The binder covers a mostly helical surface of UPF0122 protein CPR_1686 from Clostridium perfringens, where phenylalanine, methionine and tyrosine side chains lie among polar and charged ones, many of them acidic.

Target sequence: MENRFEISMLIDYYGTLLTEKQFNVMTLYYNEDLSLAEIAEINKTSRQAIYDLIKRCSKQLHSYDEKLKLSKKVDKRYRIKEELMAELNKNSNLDEDIKKYIDEKLEEIINA

The starting design, a 73-residue minibinder that meets this surface with two helices: EEEEDEDESEETRRKRRLYRRKIRQASAELKKLRRRAKIRGGGGEDAEELEEEIELIEYVLRHYRFKLKRLRQ

Structures and binding effects alike are inferred by computation here, and none is measured. Each mutant makes its swaps in the best design so far and is compared with it; swaps carry forward only where stated.

## Mutant 1

Q: Binder Ile57, in helix 2, rests against target Phe5. What does Ile57→Ser do?

A: The mutant is less likely to bind, by the model. No reliable pose emerges, but small, polar serine probably covers the aromatic ring poorly.

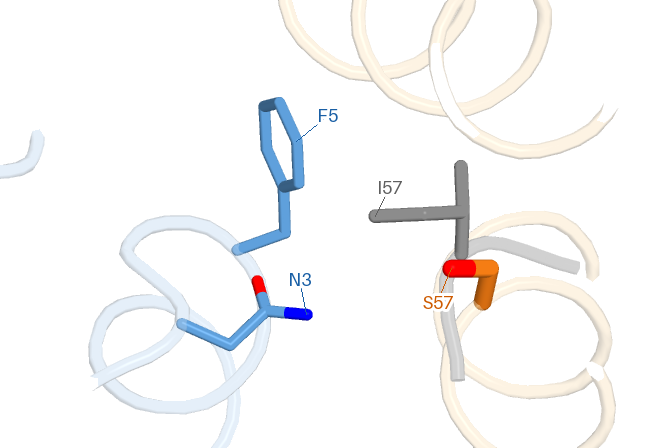
Ile57→Ser beside target Asn3 and Phe5, with the old side chain gray, the new one orange and target residues blue. In every panel, a dashed line is a polar contact in that particular model; the text follows the consensus of the predictions, so the two can differ.

## Mutant 2

Q: In binder helix 2, Arg62 forms a salt bridge with target Asp75, His63 hydrogen-bonds to target Asp12 and Tyr13, and Phe66 touches target Tyr78 and Asn111. What follows from Arg62→Tyr, His63→Lys and Phe66→Met?

A: Binding becomes far less likely, by the model, which cannot place the binder with confidence. Lost polar bonds may contribute, though no swap is singled out.

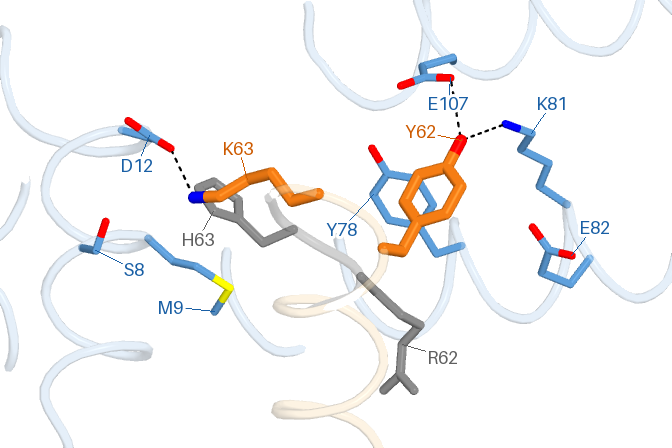
Arg62→Tyr and His63→Lys, with target residues including Met9, Asp12 and Tyr78.

## Mutant 3

Q: Binder Glu53, in helix 2, only grazes target Asn3. How does Glu53→Ser fare?

A: The model finds it about as likely to bind. Serine makes no lasting target contact, and there was apparently little to lose.

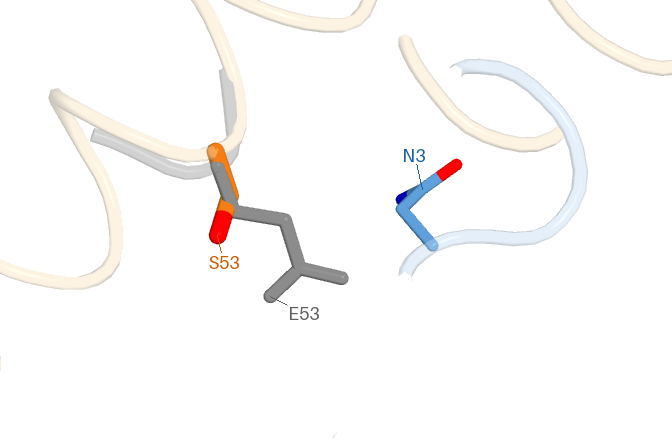
Glu53→Ser near target Asn3.

## Mutant 4

Q: Binder Ile57 still lies against target Phe5. What about Ile57→Phe?

A: The modelled chance of binding hardly moves. Target Phe5 touches the new ring, gains binder Lys22 as a neighbor and loses binder Glu29. Set beside serine, this suggests that position 57 needs hydrophobic bulk more than one exact shape.

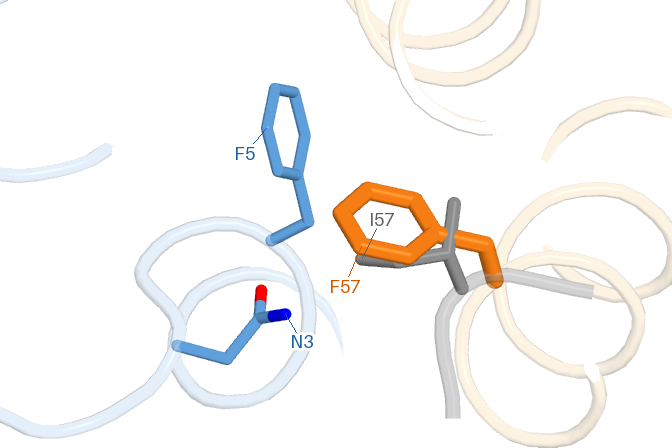
Ile57→Phe with target Asn3 and Phe5.

## Mutant 5

Q: Binder Phe66, in helix 2, contacts target Tyr78 and Asn111. What comes of Phe66→Arg?

A: This mutant is more likely to bind, by the model, and the swap is kept. Arginine stays against target Tyr78 and forms salt bridges with target Asp75 and Glu82. Matching these acids plausibly outweighs the loss of a bridge between binder Lys69 and target Glu107.

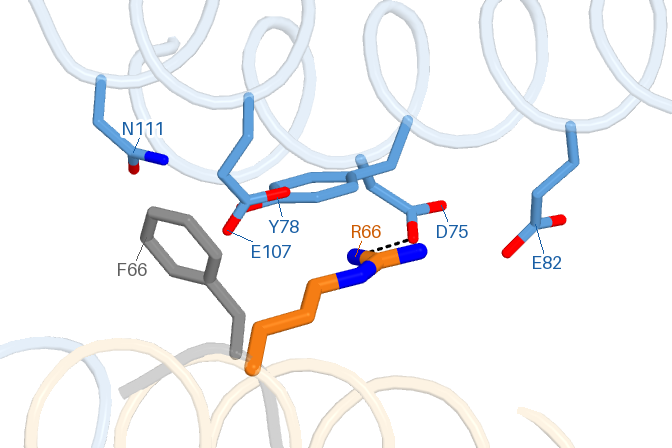
Phe66→Arg among target Asp75, Tyr78, Glu82, Glu107 and Asn111.

## Mutant 6

Q: Binder Arg17, in helix 1, has no steady target partner. In helix 2, His63 hydrogen-bonds to target Asp12 and Tyr13, and Tyr64 to target Ser8 and the Met9 backbone. What do Arg17→Glu, His63→Arg and Tyr64→Lys do?

A: By the model, they make binding far less likely. The pose is uncertain; replacing two rings with flexible, positive chains may break their hydrogen bonds.

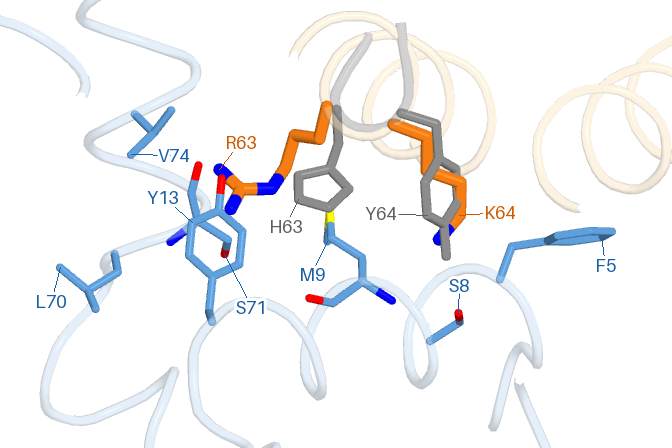
His63→Arg and Tyr64→Lys overlaid on the earlier pose, near target Ser8, Met9 and Tyr13.

## Mutant 7

Q: In binder helix 1, Leu18 touches target Asn31 and Ala26 touches target Phe5, while binder Arg66 pairs with target Asp75 and Glu82. How do Leu18→Glu, Ala26→Leu and Arg66→Asn fare?

A: The model rates the mutant less likely to bind. Positions 18 and 26 keep their partners, and asparagine touches target Tyr78 without the salt bridges. That loss may matter, but binder Glu29 and Ile57 also leave target Phe5, so the cause is unresolved.

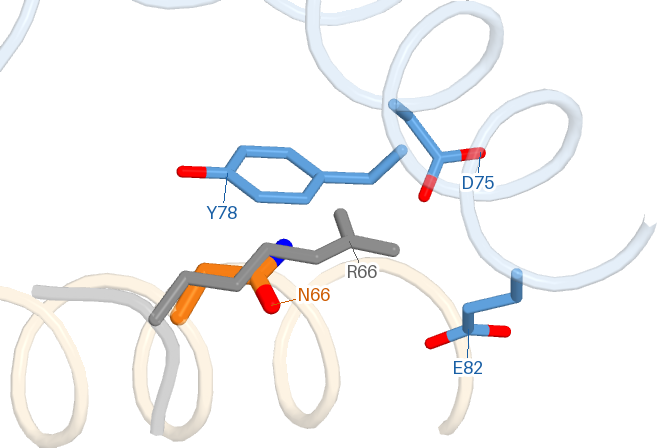
Arg66→Asn with target Asp75, Tyr78 and Glu82.

## Mutant 8

Q: Binder Glu49, in helix 2, holds no regular contact with the target. What does Glu49→Leu do?

A: Binding is about as likely as before, by the model. Leucine finds no partner either, presumably because this position lies outside the interface.

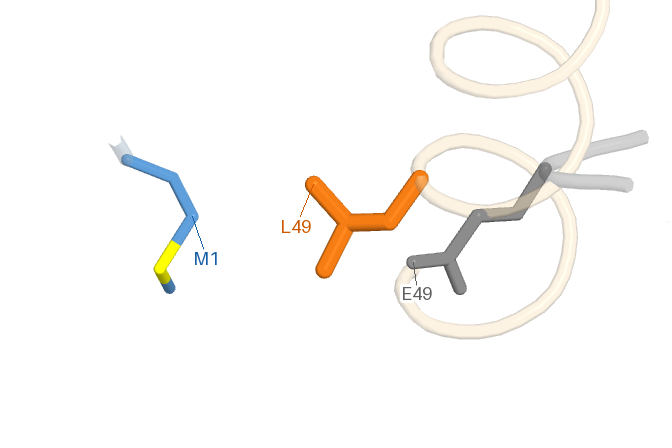
Glu49→Leu with target Met1.

## Mutant 9

Q: Binder His63 nestles against target Met9, Asp12 and Tyr13, hydrogen-bonding to the last two. What happens with His63→Arg alone?

A: The design is far less likely to bind, by the model, and has no dependable pose. Arginine could in principle pair with aspartate, so histidine's compact shape and bonding geometry probably matter more here than positive charge.

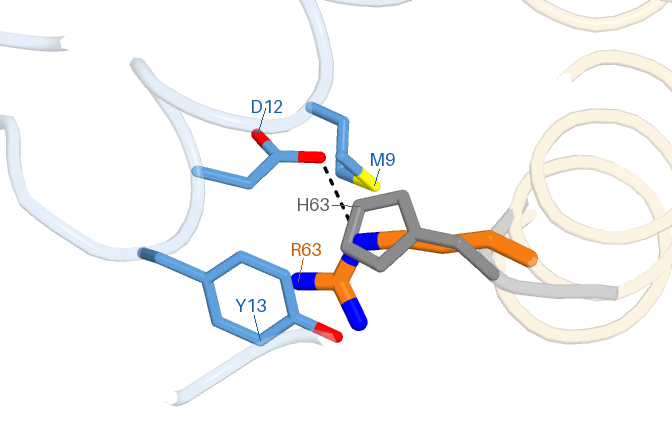
His63→Arg with target Met9, Asp12 and Tyr13.

## Mutant 10

Q: Binder Tyr59, in helix 2, touches target Met9, Ser71 and Asp75, and hydrogen-bonds to target Ser71 and the Lys72 backbone. What follows from Tyr59→Ile?

A: The model judges binding far more likely, and the swap carries forward. Isoleucine keeps the target Met9 and Asp75 contacts without those hydrogen bonds. Elsewhere, binder Arg21 gains a salt bridge to target Asp33, and binder Lys67 reaches target Asp12. The smaller hydrophobic side chain may let both helices seat better.

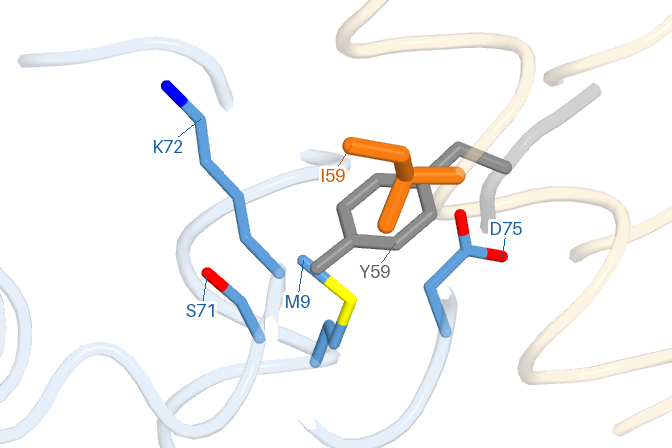
Tyr59→Ile with target Met9, Ser71, Lys72 and Asp75.

## Mutant 11

Q: In binder helix 1, Lys22 hydrogen-bonds to target Ser8 and the Tyr30 backbone, while binder Gln25 and Glu29 touch target Phe5. What about Lys22→Phe, Gln25→Glu and Glu29→Tyr?

A: Together they leave binding far less likely, by the model, with no trustworthy pose. Phenylalanine cannot supply lysine's hydrogen bonds, which is one possible cause.

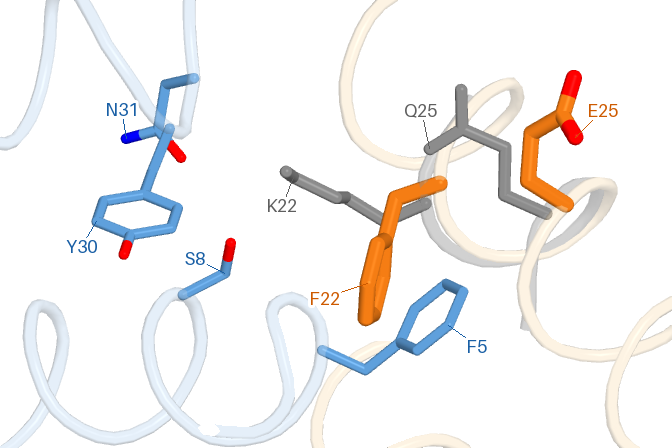
Lys22→Phe and Gln25→Glu overlaid on the earlier pose, with target Phe5, Ser8, Tyr30 and Asn31.

## Mutant 12

Q: Binder Lys22 links target Ser8 and Tyr30. What does Lys22→Phe do by itself?

A: Binding is again far less likely, by the model, and the pose is unsettled. This swap alone is enough for a large drop, suggesting that lysine's amino group anchors helix 1.

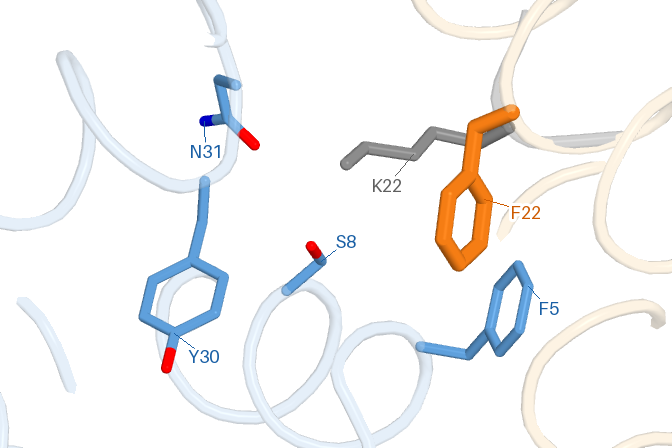
Lys22→Phe overlaid on the earlier pose, with target Phe5, Ser8, Tyr30 and Asn31.

## Mutant 13

Q: Binder Glu29, in helix 1, leans on target Phe5. How does Glu29→Val fare?

A: It is less likely to bind, by the model. Valine still touches target Phe5, but binder Ile57 no longer does. A short, branched side chain may disturb the packing around that ring.

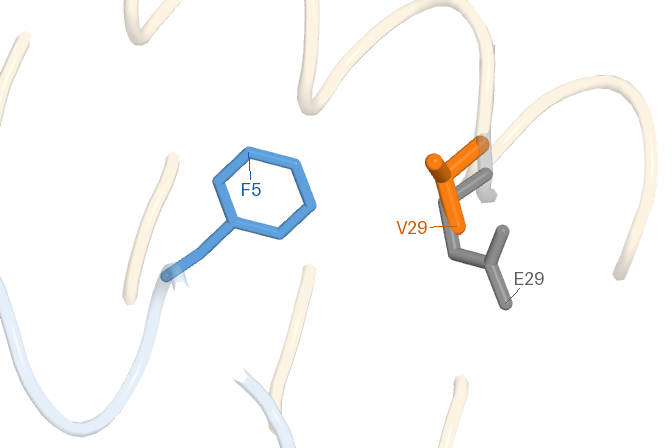
Glu29→Val beside target Phe5.

## Mutant 14

Q: Binder Leu56, in helix 2, contacts target Asn3 and Glu6. What comes of Leu56→Met?

A: The model sees little change in the likelihood of binding. Methionine retains only target Glu6, so the Asn3 contact seems dispensable.

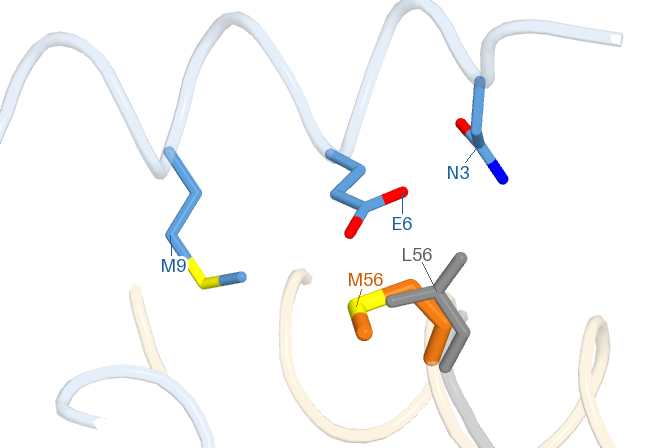
Leu56→Met with target Asn3, Glu6 and Met9.

## Mutant 15

Q: Binder Gln25 and Glu29 touch target Phe5, and binder Tyr64 now hydrogen-bonds to target Asp12 and the backbone of Ser8 and Met9. What do Gln25→Glu, Glu29→Tyr and Tyr64→Trp do?

A: By the model, the mutant is more likely to bind, and all three swaps stay. Tyrosine meets target Phe5, tryptophan lies against target Ser8 and Asp12, and binder Lys67 gains a salt bridge to that aspartate. The new glutamate leaves target Phe5 and sits near the like-charged target Asp33. Broader aromatic packing may outweigh this repulsion, but no single swap can be credited.

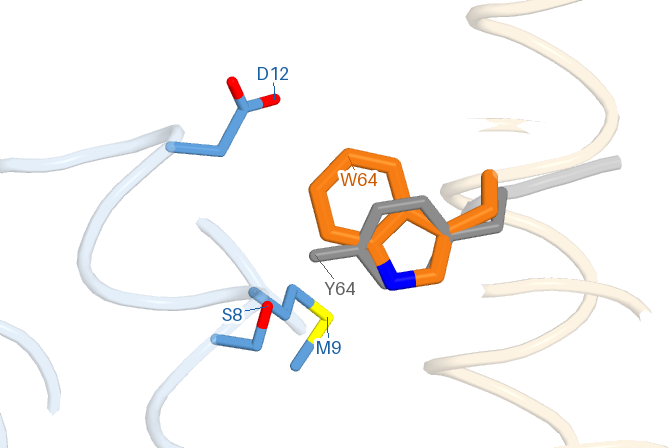
Tyr64→Trp with target Ser8, Met9 and Asp12.

## Mutant 16

Q: Binder Lys22 bonds to target Ser8 and Tyr30. In binder helix 2, Glu51 lacks a steady target partner and Val60 touches target Phe5 and Met9. What follows from Lys22→Phe, Glu51→Gln and Val60→Ala?

A: The model finds binding far less likely. Phenylalanine touches target Ser8 and Asn31, glutamine stays unengaged, and alanine keeps only target Met9. Losing lysine's hydrogen bonds probably contributes, given mutant 12.

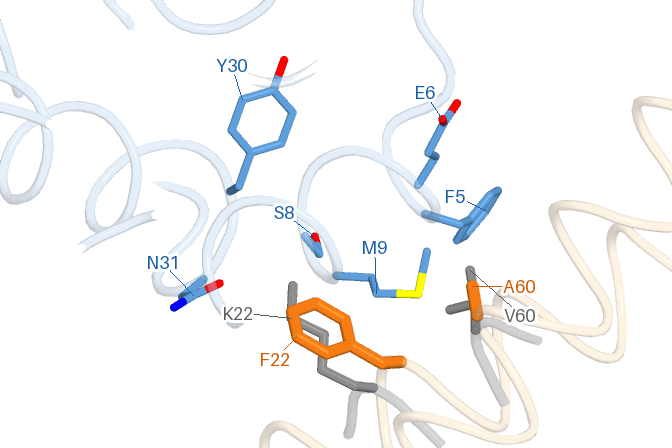
Lys22→Phe and Val60→Ala, with target residues including Phe5, Ser8, Met9 and Asn31.

## Mutant 17

Q: Binder Glu1, in a loop, has no lasting target contact; Lys22 bonds to target Ser8 and Tyr30; and binder Ala26 touches target Phe5. How do Glu1→Ser, Lys22→Phe and Ala26→Gly fare?

A: This combination is less likely to bind, by the model. Serine remains free, glycine only brushes target Phe5, and phenylalanine lies against target Arg4, Phe5 and Ser8. That packing may partly offset the missing hydrogen bonds, since the drop is milder than with Lys22→Phe alone.

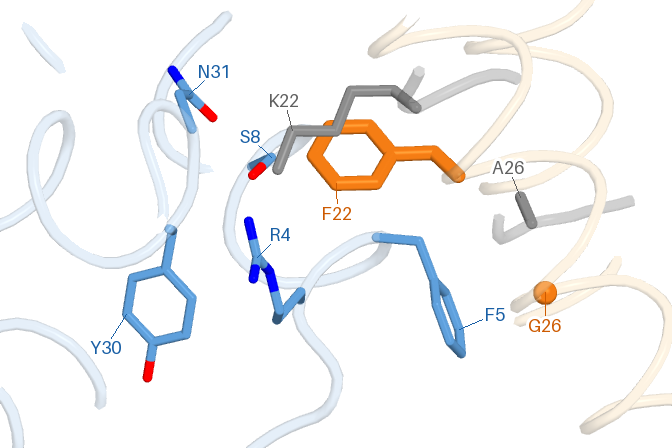
Lys22→Phe and Ala26→Gly, with target residues including Arg4, Phe5 and Ser8.

## Mutant 18

Q: Binder Val60 sits against target Phe5 and Met9. What does Val60→Ala do alone?

A: Binding becomes less likely, by the model. Alanine keeps both partners, so its contacts do not explain the drop; it may simply fill the space less well.

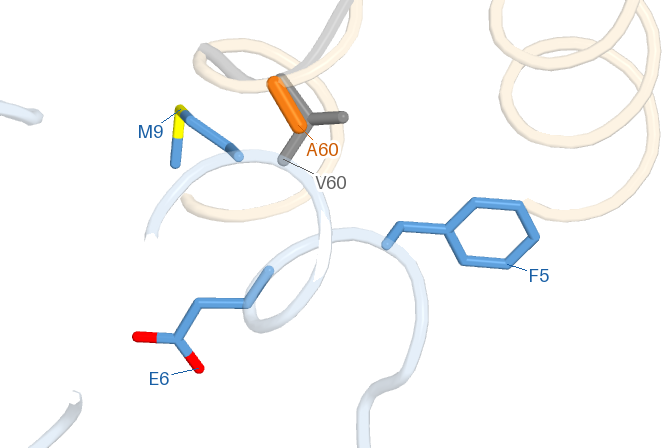
Val60→Ala with target Phe5, Glu6 and Met9.

## What this target wants

The best design overall is mutant 15, which carries Gln25→Glu, Glu29→Tyr, Tyr59→Ile, Tyr64→Trp and Phe66→Arg. By the model, it is far more likely to bind than the start, and its interface is predicted with confidence.

Final sequence: EEEEDEDESEETRRKRRLYRRKIREASAYLKKLRRRAKIRGGGGEDAEELEEEIELIEIVLRHWRRKLKRLRQ

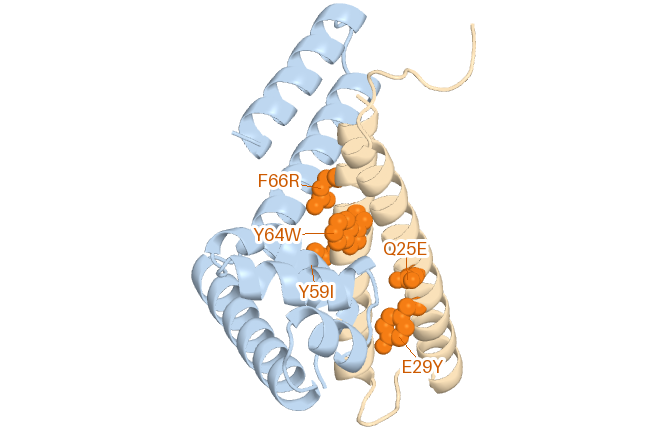
The final complex, with the target pale blue, the binder pale orange and side chains that differ from the start as orange spheres.

The predictions favor hydrophobic cover over target Phe5 and Met9: isoleucine or phenylalanine at binder position 57, isoleucine over tyrosine at 59, and valine at 60. Binder Tyr29 and Trp64 add aromatic packing, though they are favored only as a set with Glu25.

Around this patch, the predictions favor specific polar partners: binder Lys22 for target Ser8 and the Tyr30 backbone, binder His63 for target Asp12 and Tyr13, and binder Arg66 for the acidic surface around target Asp75. Binder positions 49, 53 and 56 tolerate the swaps tried. The changes to avoid, by the model, are above all phenylalanine at 22 and arginine at 63, followed by valine at 29, serine at 57 and alanine at 60.